Side-chain changes in a minibinder against a Telluria group tail assembly chaperone

The target is a tail assembly chaperone from the Telluria group, possibly a single domain of it: MIKITPNPTYSTPVTVELPGDNGRVEKVVFTAVFRRLTISEIEDIHKRLAGPTVDADGTADTTVATLNDDELVRDVMVGWKDVQGDDGQQLEFNDANLTALLQIFPVRPTLVRKFFETISNARAKN

The starting design is a 63-residue helical minibinder: MTLREYLESASDAEAVRFMREFIEEFGEEFPALAPQRKYPSRRLFSYFYDEAEESFQEWLRRQ

In silico complex, binder last:
Amino acid sequence: MIKITPNPTYSTPVTVELPGDNGRVEKVVFTAVFRRLTISEIEDIHKRLAGPTVDADGTADTTVATLNDDELVRDVMVGWKDVQGDDGQQLEFNDANLTALLQIFPVRPTLVRKFFETISNARAKN
Amino acid sequence: MTLREYLESASDAEAVRFMREFIEEFGEEFPALAPQRKYPSRRLFSYFYDEAEESFQEWLRRQ
């Protein structure tokens, strides 16, 4: 059974591979909460990522505004779980704390890639 | 030559042609790249450089 008005958000685990001691990779996991986009919103994101591009024959396409990765994350991410602050407690989701999280390399590119994976037809994850 | 080196050095026309050809051949393996047919974007492709490298090498060998 499918609901005509599905849940407005969904959660997915995000694994980030941090540089660790002695050249090791430290894998850390948190849960991202994304808003559930319509097909029209997804298409708009793809148009904005493409921005002024050229067709295969070299013709420029200038019909849409550009979108950077920071704007994308802030547009689609609406919450998180398992993000710990310095006091060992769960860190509140807000603009300042999101800014701090995105400064940890490679969190932002990992979030962007995961987001596109969740909206593709081959990977249905909650 | 890596996929990153190829796409970073390609002209816009060459990159668009490549991205569409890649998706035609490997699109079922990379469903997140399917919009490249309509909205070519090196930025979207760049999120998948590591995952697509083996397929790129296979495509390159056929050229």
């Amino acid at each position: 059974m499918i609901k005509i008005t599905p849940n407005p958000t969904y959660s997915t685990p995000v694994t980030v591979e941090l540089p660790g001691d002695n050249g090791r990779v430290e894998k850390v996991v948190f849960t991202a909460v994304f808003r559930r986009l319509t097909i029209s919103e997804i298409e708009d994101i793809h148009k904005r990522l493409a921005g002024p591009t050229v067709d295969a024959d070299g013709t420029a396409d200038t019909t849409v505004a550009t979108l950077n990765d920071d704007e994308l994350v802030r547009d689609v991410m609406v919450g998180w779980k398992d993000v710990q602050g310095d006091d060992g407690q769960q860190l509140e989701f807000n603009d300042a704390n999101l800014t701090a999280l995105l400064q940890i390399f490679p969190v932002r590119p990992t979030l962007v890639r995961k987001f596109f994976e969740t909206i593709s037809n081959a990977r249905a994850k909650n | 030559m890596t996929l990153r080196e190829y796409l970073e050095s390609a002209s816009d026309a060459e990159a668009v042609r490549f991205m569409r050809e890649f998706i035609e051949e490997f699109g079922e393996e990379f469903p997140a790249l399917a919009p490249q047919r309509k909205y070519p974007s090196r930025r979207l492709f760049s999120y998948f450089y590591d995952e697509a490298e083996e397929s790129f090498q296979e495509w390159l060998r056929r050229q």

In the starting model, the site runs from a largely polar target helix carrying E43, H46 and K47 to another carrying V112, R113, F116, E117 and S120, with the acidic D69 nearby. The binder meets it with helix 3 (P31, A32, P35, K38), the following loop (Y39) and helix 4 (R43, L44, Y47, F48, E51).

All structures here, and all effects on binding, are computed rather than measured. Each mutant is built on and compared with the parent sequence, meaning the best design so far. Changes are always in the binder.

R20Y scores about level with the parent sequence. The helix 2 arginine only grazes target D55, and the tyrosine finds no lasting contact, so little seems to be at stake. The change is not kept.

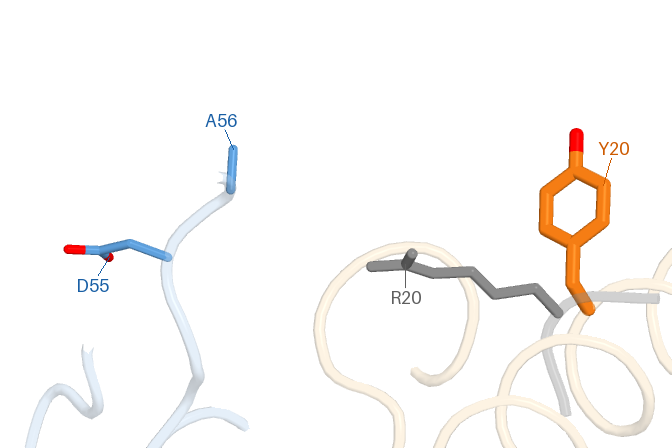
R20Y near target D55 and A56, with the old side chain in gray, the new one in orange and target residues in blue. Throughout, dashed lines are the polar contacts of just the one model drawn; the discussion ignores those that don't recur across predictions.

Y39W+L44W is a predicted loss. In the parent sequence, Y39 hydrogen-bonds to target E43 and lies against E43, H46 and K47, while binder L44 rests on target F116. The mutant cannot be placed reliably on the target. Tryptophan may be too bulky at either spot, and it lacks the hydroxyl of Y39, but the two changes cannot be separated.

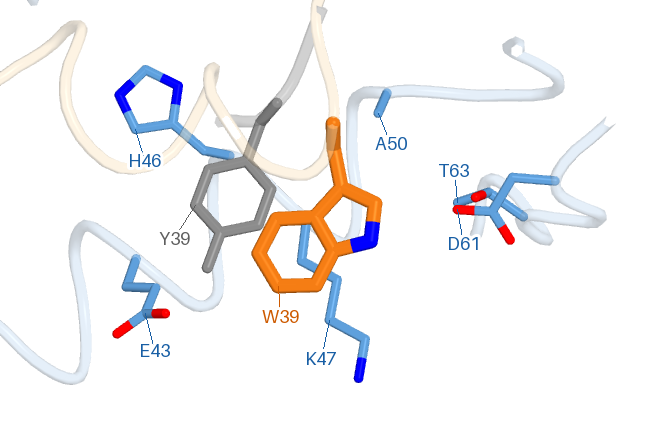
Y39W with target E43, H46, K47 and A50.

S55F+L60R also scores below the parent sequence. Neither helix 4 residue has a stable target contact to begin with, and the mutant's binding mode is uncertain. The contacts do not explain this loss.

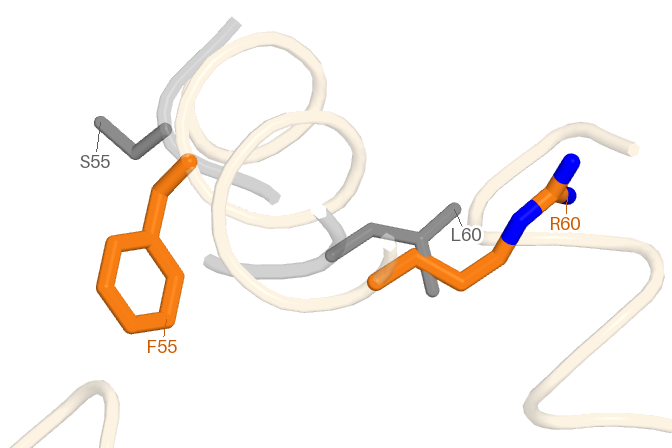
S55F+L60R laid onto the earlier design's pose, with no target residue close enough to draw.

R20Y+P40S is computed to be roughly neutral and is set aside. Y20 brushes target V54 and A56 instead of D55, and the loop serine keeps proline's faint contact with target T53 but not with A50. Binder R43 gains contact with target L49, while the K38 salt bridge and Y39 hydrogen bond to target E43 disappear. These shifts may offset each other.

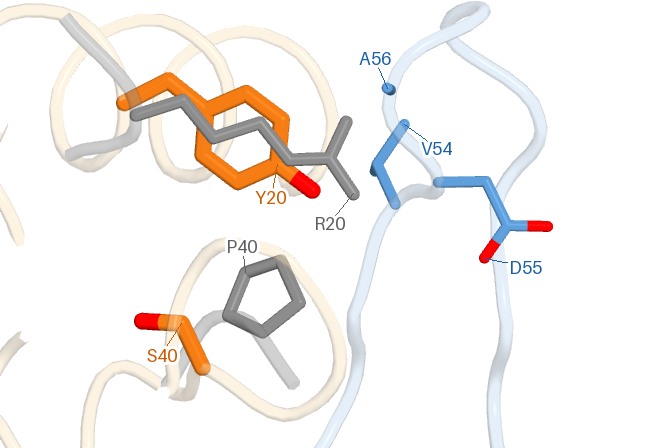
R20Y+P40S with target V54, D55 and A56.

D12T+R43Y is inferior by the score. D12, in helix 2, only skims target V54, but R43 forms a salt bridge with target D69 and a hydrogen bond to the backbone of target L67. The mutant yields no dependable complex. Removing the positive charge opposite D69 is the likelier cause, though it is not tested alone.

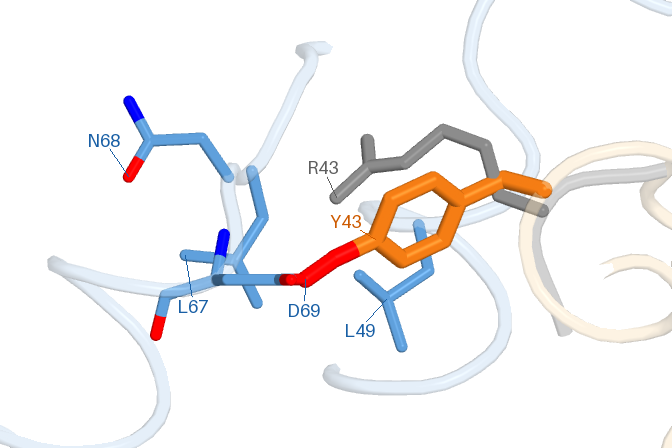
R43Y with target L49, L67, N68 and D69.

A32G is computed to be unfavorable. The alanine methyl in helix 3 sits against target F116, and with glycine the binder's placement becomes uncertain. Glycine removes that hydrophobic contact and tends to loosen helices, and either could account for the loss.

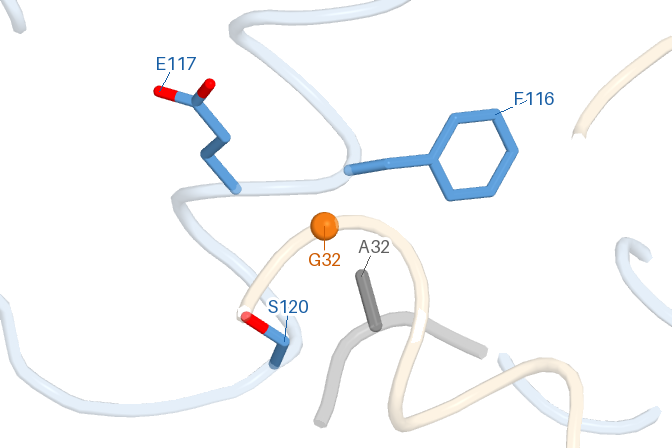
A32G with target F116, E117 and S120.

A32V+R43K is a large predicted gain and becomes the parent sequence. Lysine keeps the salt bridge to target D69, gives up the hydrogen bond to L67 and lies against L49. Its flexible hydrocarbon stem and charged tip plausibly suit a leucine next to an aspartate. V32 touches target F116, E117 and S120 only lightly, and binder P31 loses its contact with S120. The contacts do not fully explain so large a gain, and neither change can take sole credit.

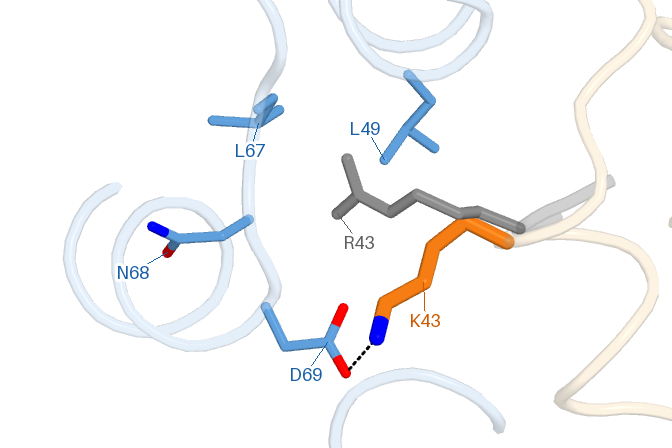
R43K with target L49, L67, N68 and D69.

A13Y+Y39Q scores far below the new parent sequence. A13, in helix 2, has no persistent target contact, whereas Y39 spans target E43, H46 and K47. There is no trustworthy model of the mutant complex. Glutamine can hydrogen-bond but has no broad ring to lay along that helix, which is a reasonable guess at the cause.

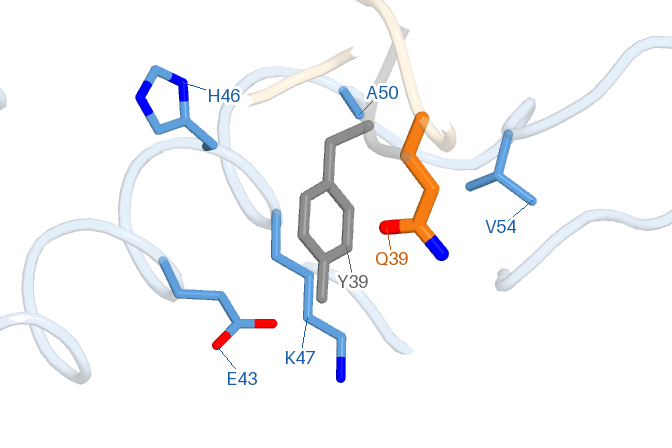
Y39Q laid onto the earlier design's pose, with target E43, H46 and K47.

D12H+Y39D is likewise a large predicted loss, again with an unresolved binding mode. D12 holds no steady contact in the parent sequence, so suspicion falls on position 39. Aspartate would remove the ring and put a negative charge near target E43, the tyrosine's hydrogen-bond partner.

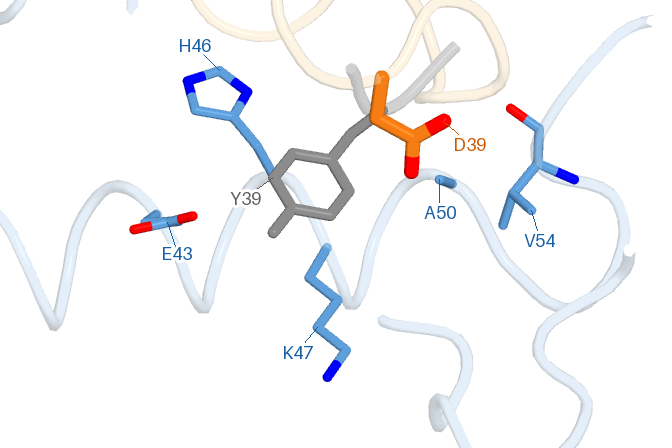
Y39D laid onto the earlier design's pose, with target E43, H46 and K47.

R17F+K43F is far inferior by the score. Position 17, in helix 2, stays out of contact before and after. F43 fits against target L49, D69 and V112, and binder Q36 gains a hydrogen bond to target H46, but the salt bridge to D69 is gone. Covering a carboxylate with a nonpolar ring is probably a poor trade for pairing it with a charge, although R17F may contribute.

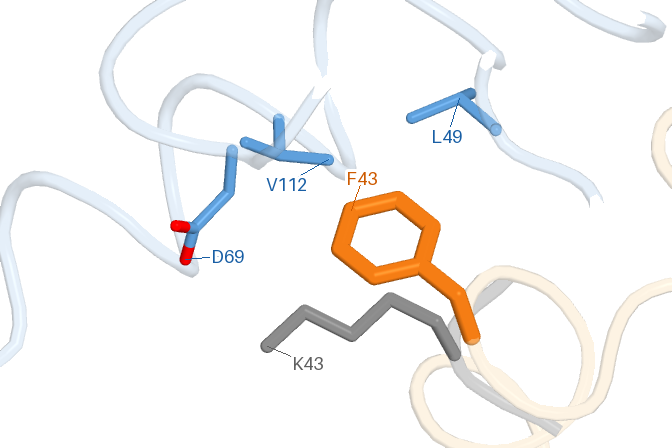
K43F with target L49, D69 and V112.

V16N+L44R is computed to be strongly unfavorable. In helix 2, V16N removes only a glancing contact with target V54. R44 still reaches target F116 and adds packing and a hydrogen bond with H46, but binder S41 loses its packing and backbone hydrogen bond with target L49. A charge may be costly in this partly hydrophobic spot, or the neighboring loop may be disturbed.

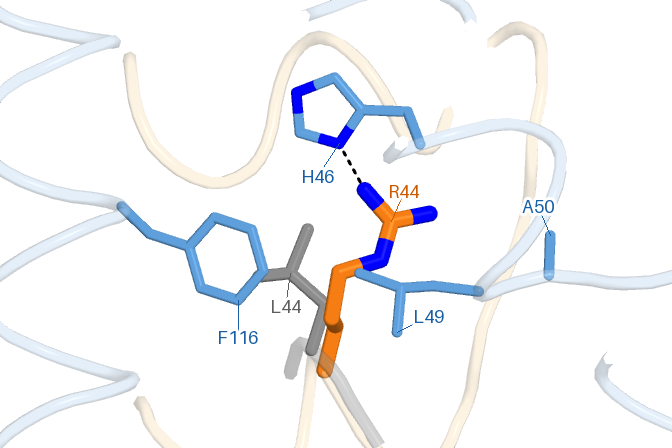
L44R with target H46, L49, A50 and F116.

K38Y+F48H scores far below the parent sequence. K38 normally forms a salt bridge with target E43, and F48 leans on target R113, but the mutant has no reliable placement. Tyrosine cannot replace that charge, and histidine is smaller and more polar than phenylalanine, so either change could be to blame.

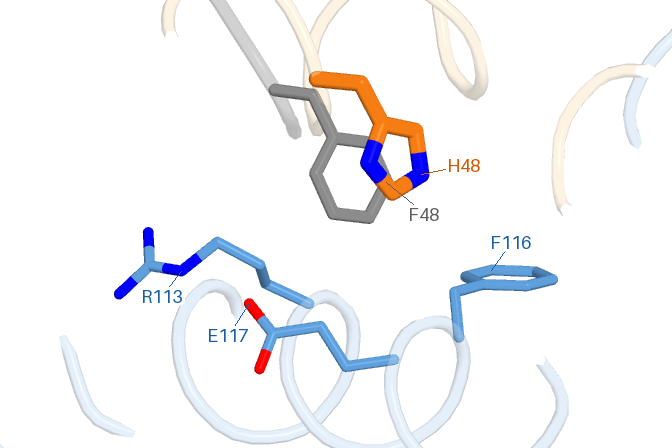
F48H with target R113, F116 and E117.

I23V+A52I scores above the parent sequence, and both changes are carried forward. Neither position, in helices 2 and 4 respectively, holds a contact with the target before or after. Elsewhere, binder Y47 and F48 both gain contact with target F116, and Y47 leaves target P109. Altered packing within the binder may be adjusting how helix 4 presents its aromatic side chains, but the share of each change is unknown.

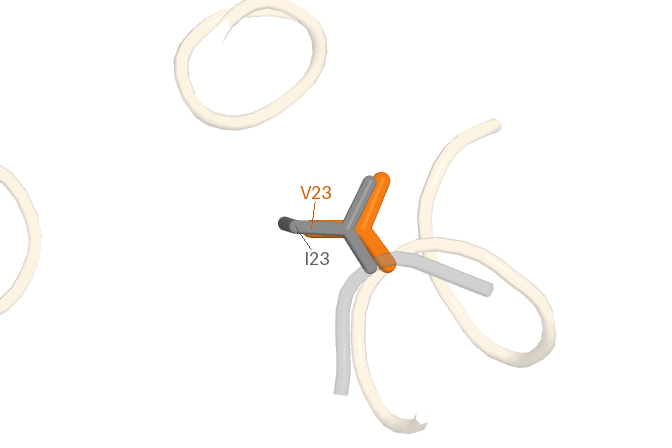
I23V, with no target residue close enough to draw.

V32I+E51V is a predicted loss. In the current parent sequence V32 lies against target E117 and S120, and isoleucine adds F116. At position 51, a light touch on target R113 gives way to valine packing against K125. The binder shifts, its D50 forms a salt bridge with target R113, and its K43 leaves target N68. The added contacts may come at the expense of the overall fit, and either change could be responsible.

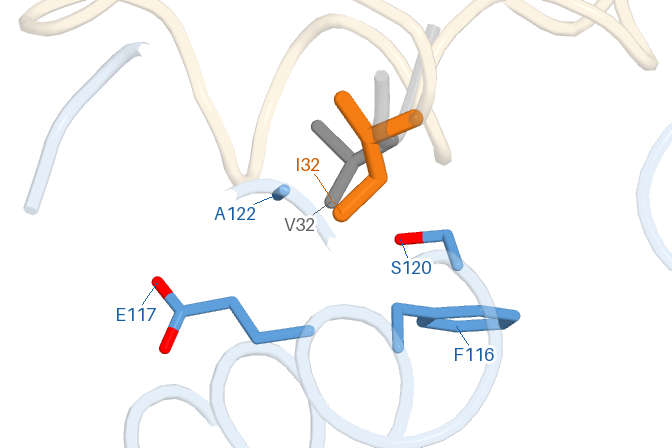
V32I with target F116, E117, S120 and A122.

Y39P is far inferior by the score. Proline keeps none of the tyrosine's contacts with target E43, H46 and K47, and the binder moves. Its K38, S41 and K43 lose their links to target E43, L49 and N68 respectively, though its E51 gains a salt bridge with target R113. This single change suggests that Y39 anchors the region, although proline may also distort the loop.

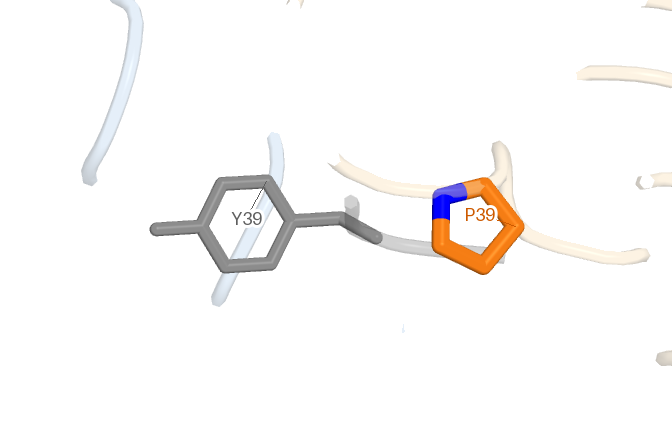
Y39P with the old binder laid onto the new pose, and no target residue close enough to draw.

L44Y is computed to be favorable and joins the parent sequence. Leucine by now contacts target H46, L49 and F116, and tyrosine keeps H46 and F116. Binder V32 trades target E117 for F116, binder F48 leaves F116, and binder E51 comes near the like-charged target E117. A flat, uncharged ring may suit the histidine and phenylalanine rings well enough to outweigh those costs.

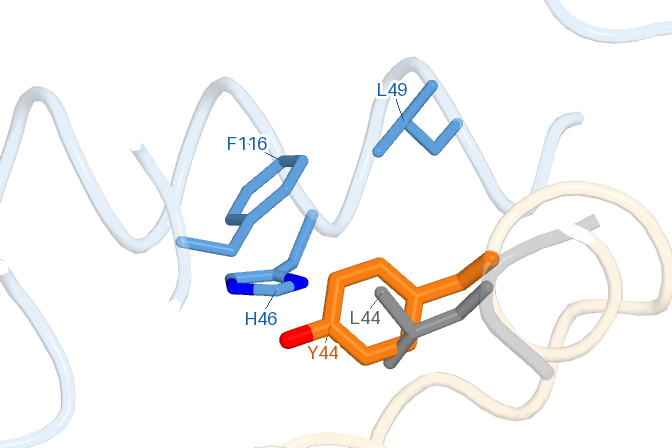
L44Y with target H46, L49 and F116.

E24R scores about the same as the parent sequence and is not adopted. Neither side chain at this helix 2 position engages the target, which is probably why reversing the charge matters so little.

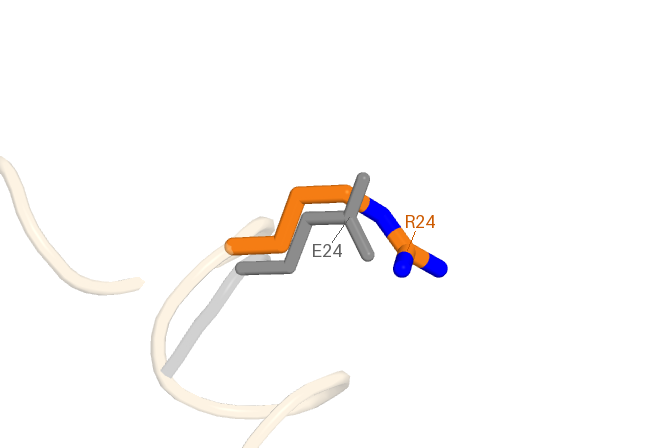
E24R, with no target residue close enough to draw.

F45M is predicted to be about neutral, so the parent sequence stands. This helix 4 position has no lasting target contact either way, and the neighboring Y44 picks up target L49 without a clear benefit.

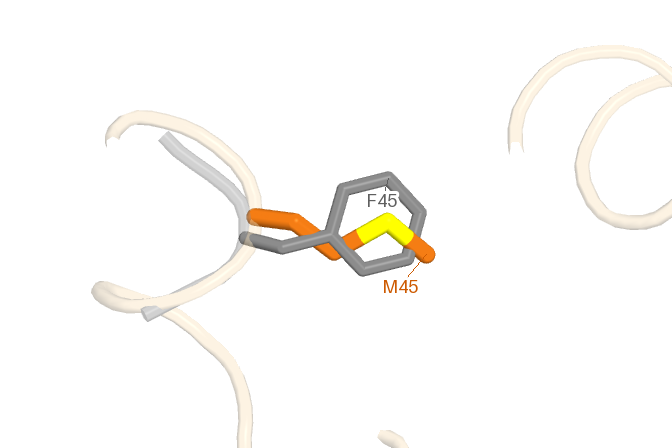
F45M, with no target residue close enough to draw.

The best design overall, I23V+A32V+R43K+L44Y+A52I, scores far above the start and has a confidently predicted interface: MTLREYLESASDAEAVRFMREFVEEFGEEFPVLAPQRKYPSRKYFSYFYDEIEESFQEWLRRQ

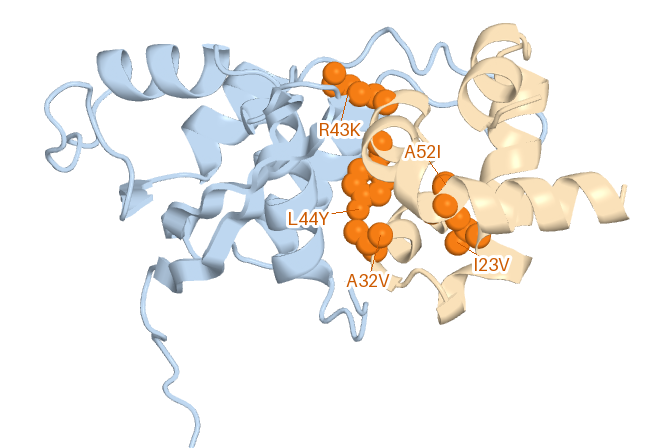
The whole final complex, with the target in pale blue, the binder in pale orange and the side chains that differ from the start as orange spheres.

For this target, the predictions favor aromatic rings flanked by positive charges. Binder Y39 lies along target E43, H46 and K47, with binder K38 pairing with E43. Position 43 does best, among the designs tried, as a lysine that pairs with target D69 and rests on L49. Around target F116, the favored binder has a modest hydrophobic residue such as valine at 32, tyrosine at 44, and Y47, which also hydrogen-bonds to target D69 but is never varied. Binder F48 covers target R113. Positions outside the interface can matter too, as V23 and I52 do together.

The predictions argue against proline at 39 and glycine at 32. Less directly, since the evidence comes from paired changes, they also disfavor other replacements of Y39, an uncharged ring at 38 or 43, and arginine or tryptophan at 44.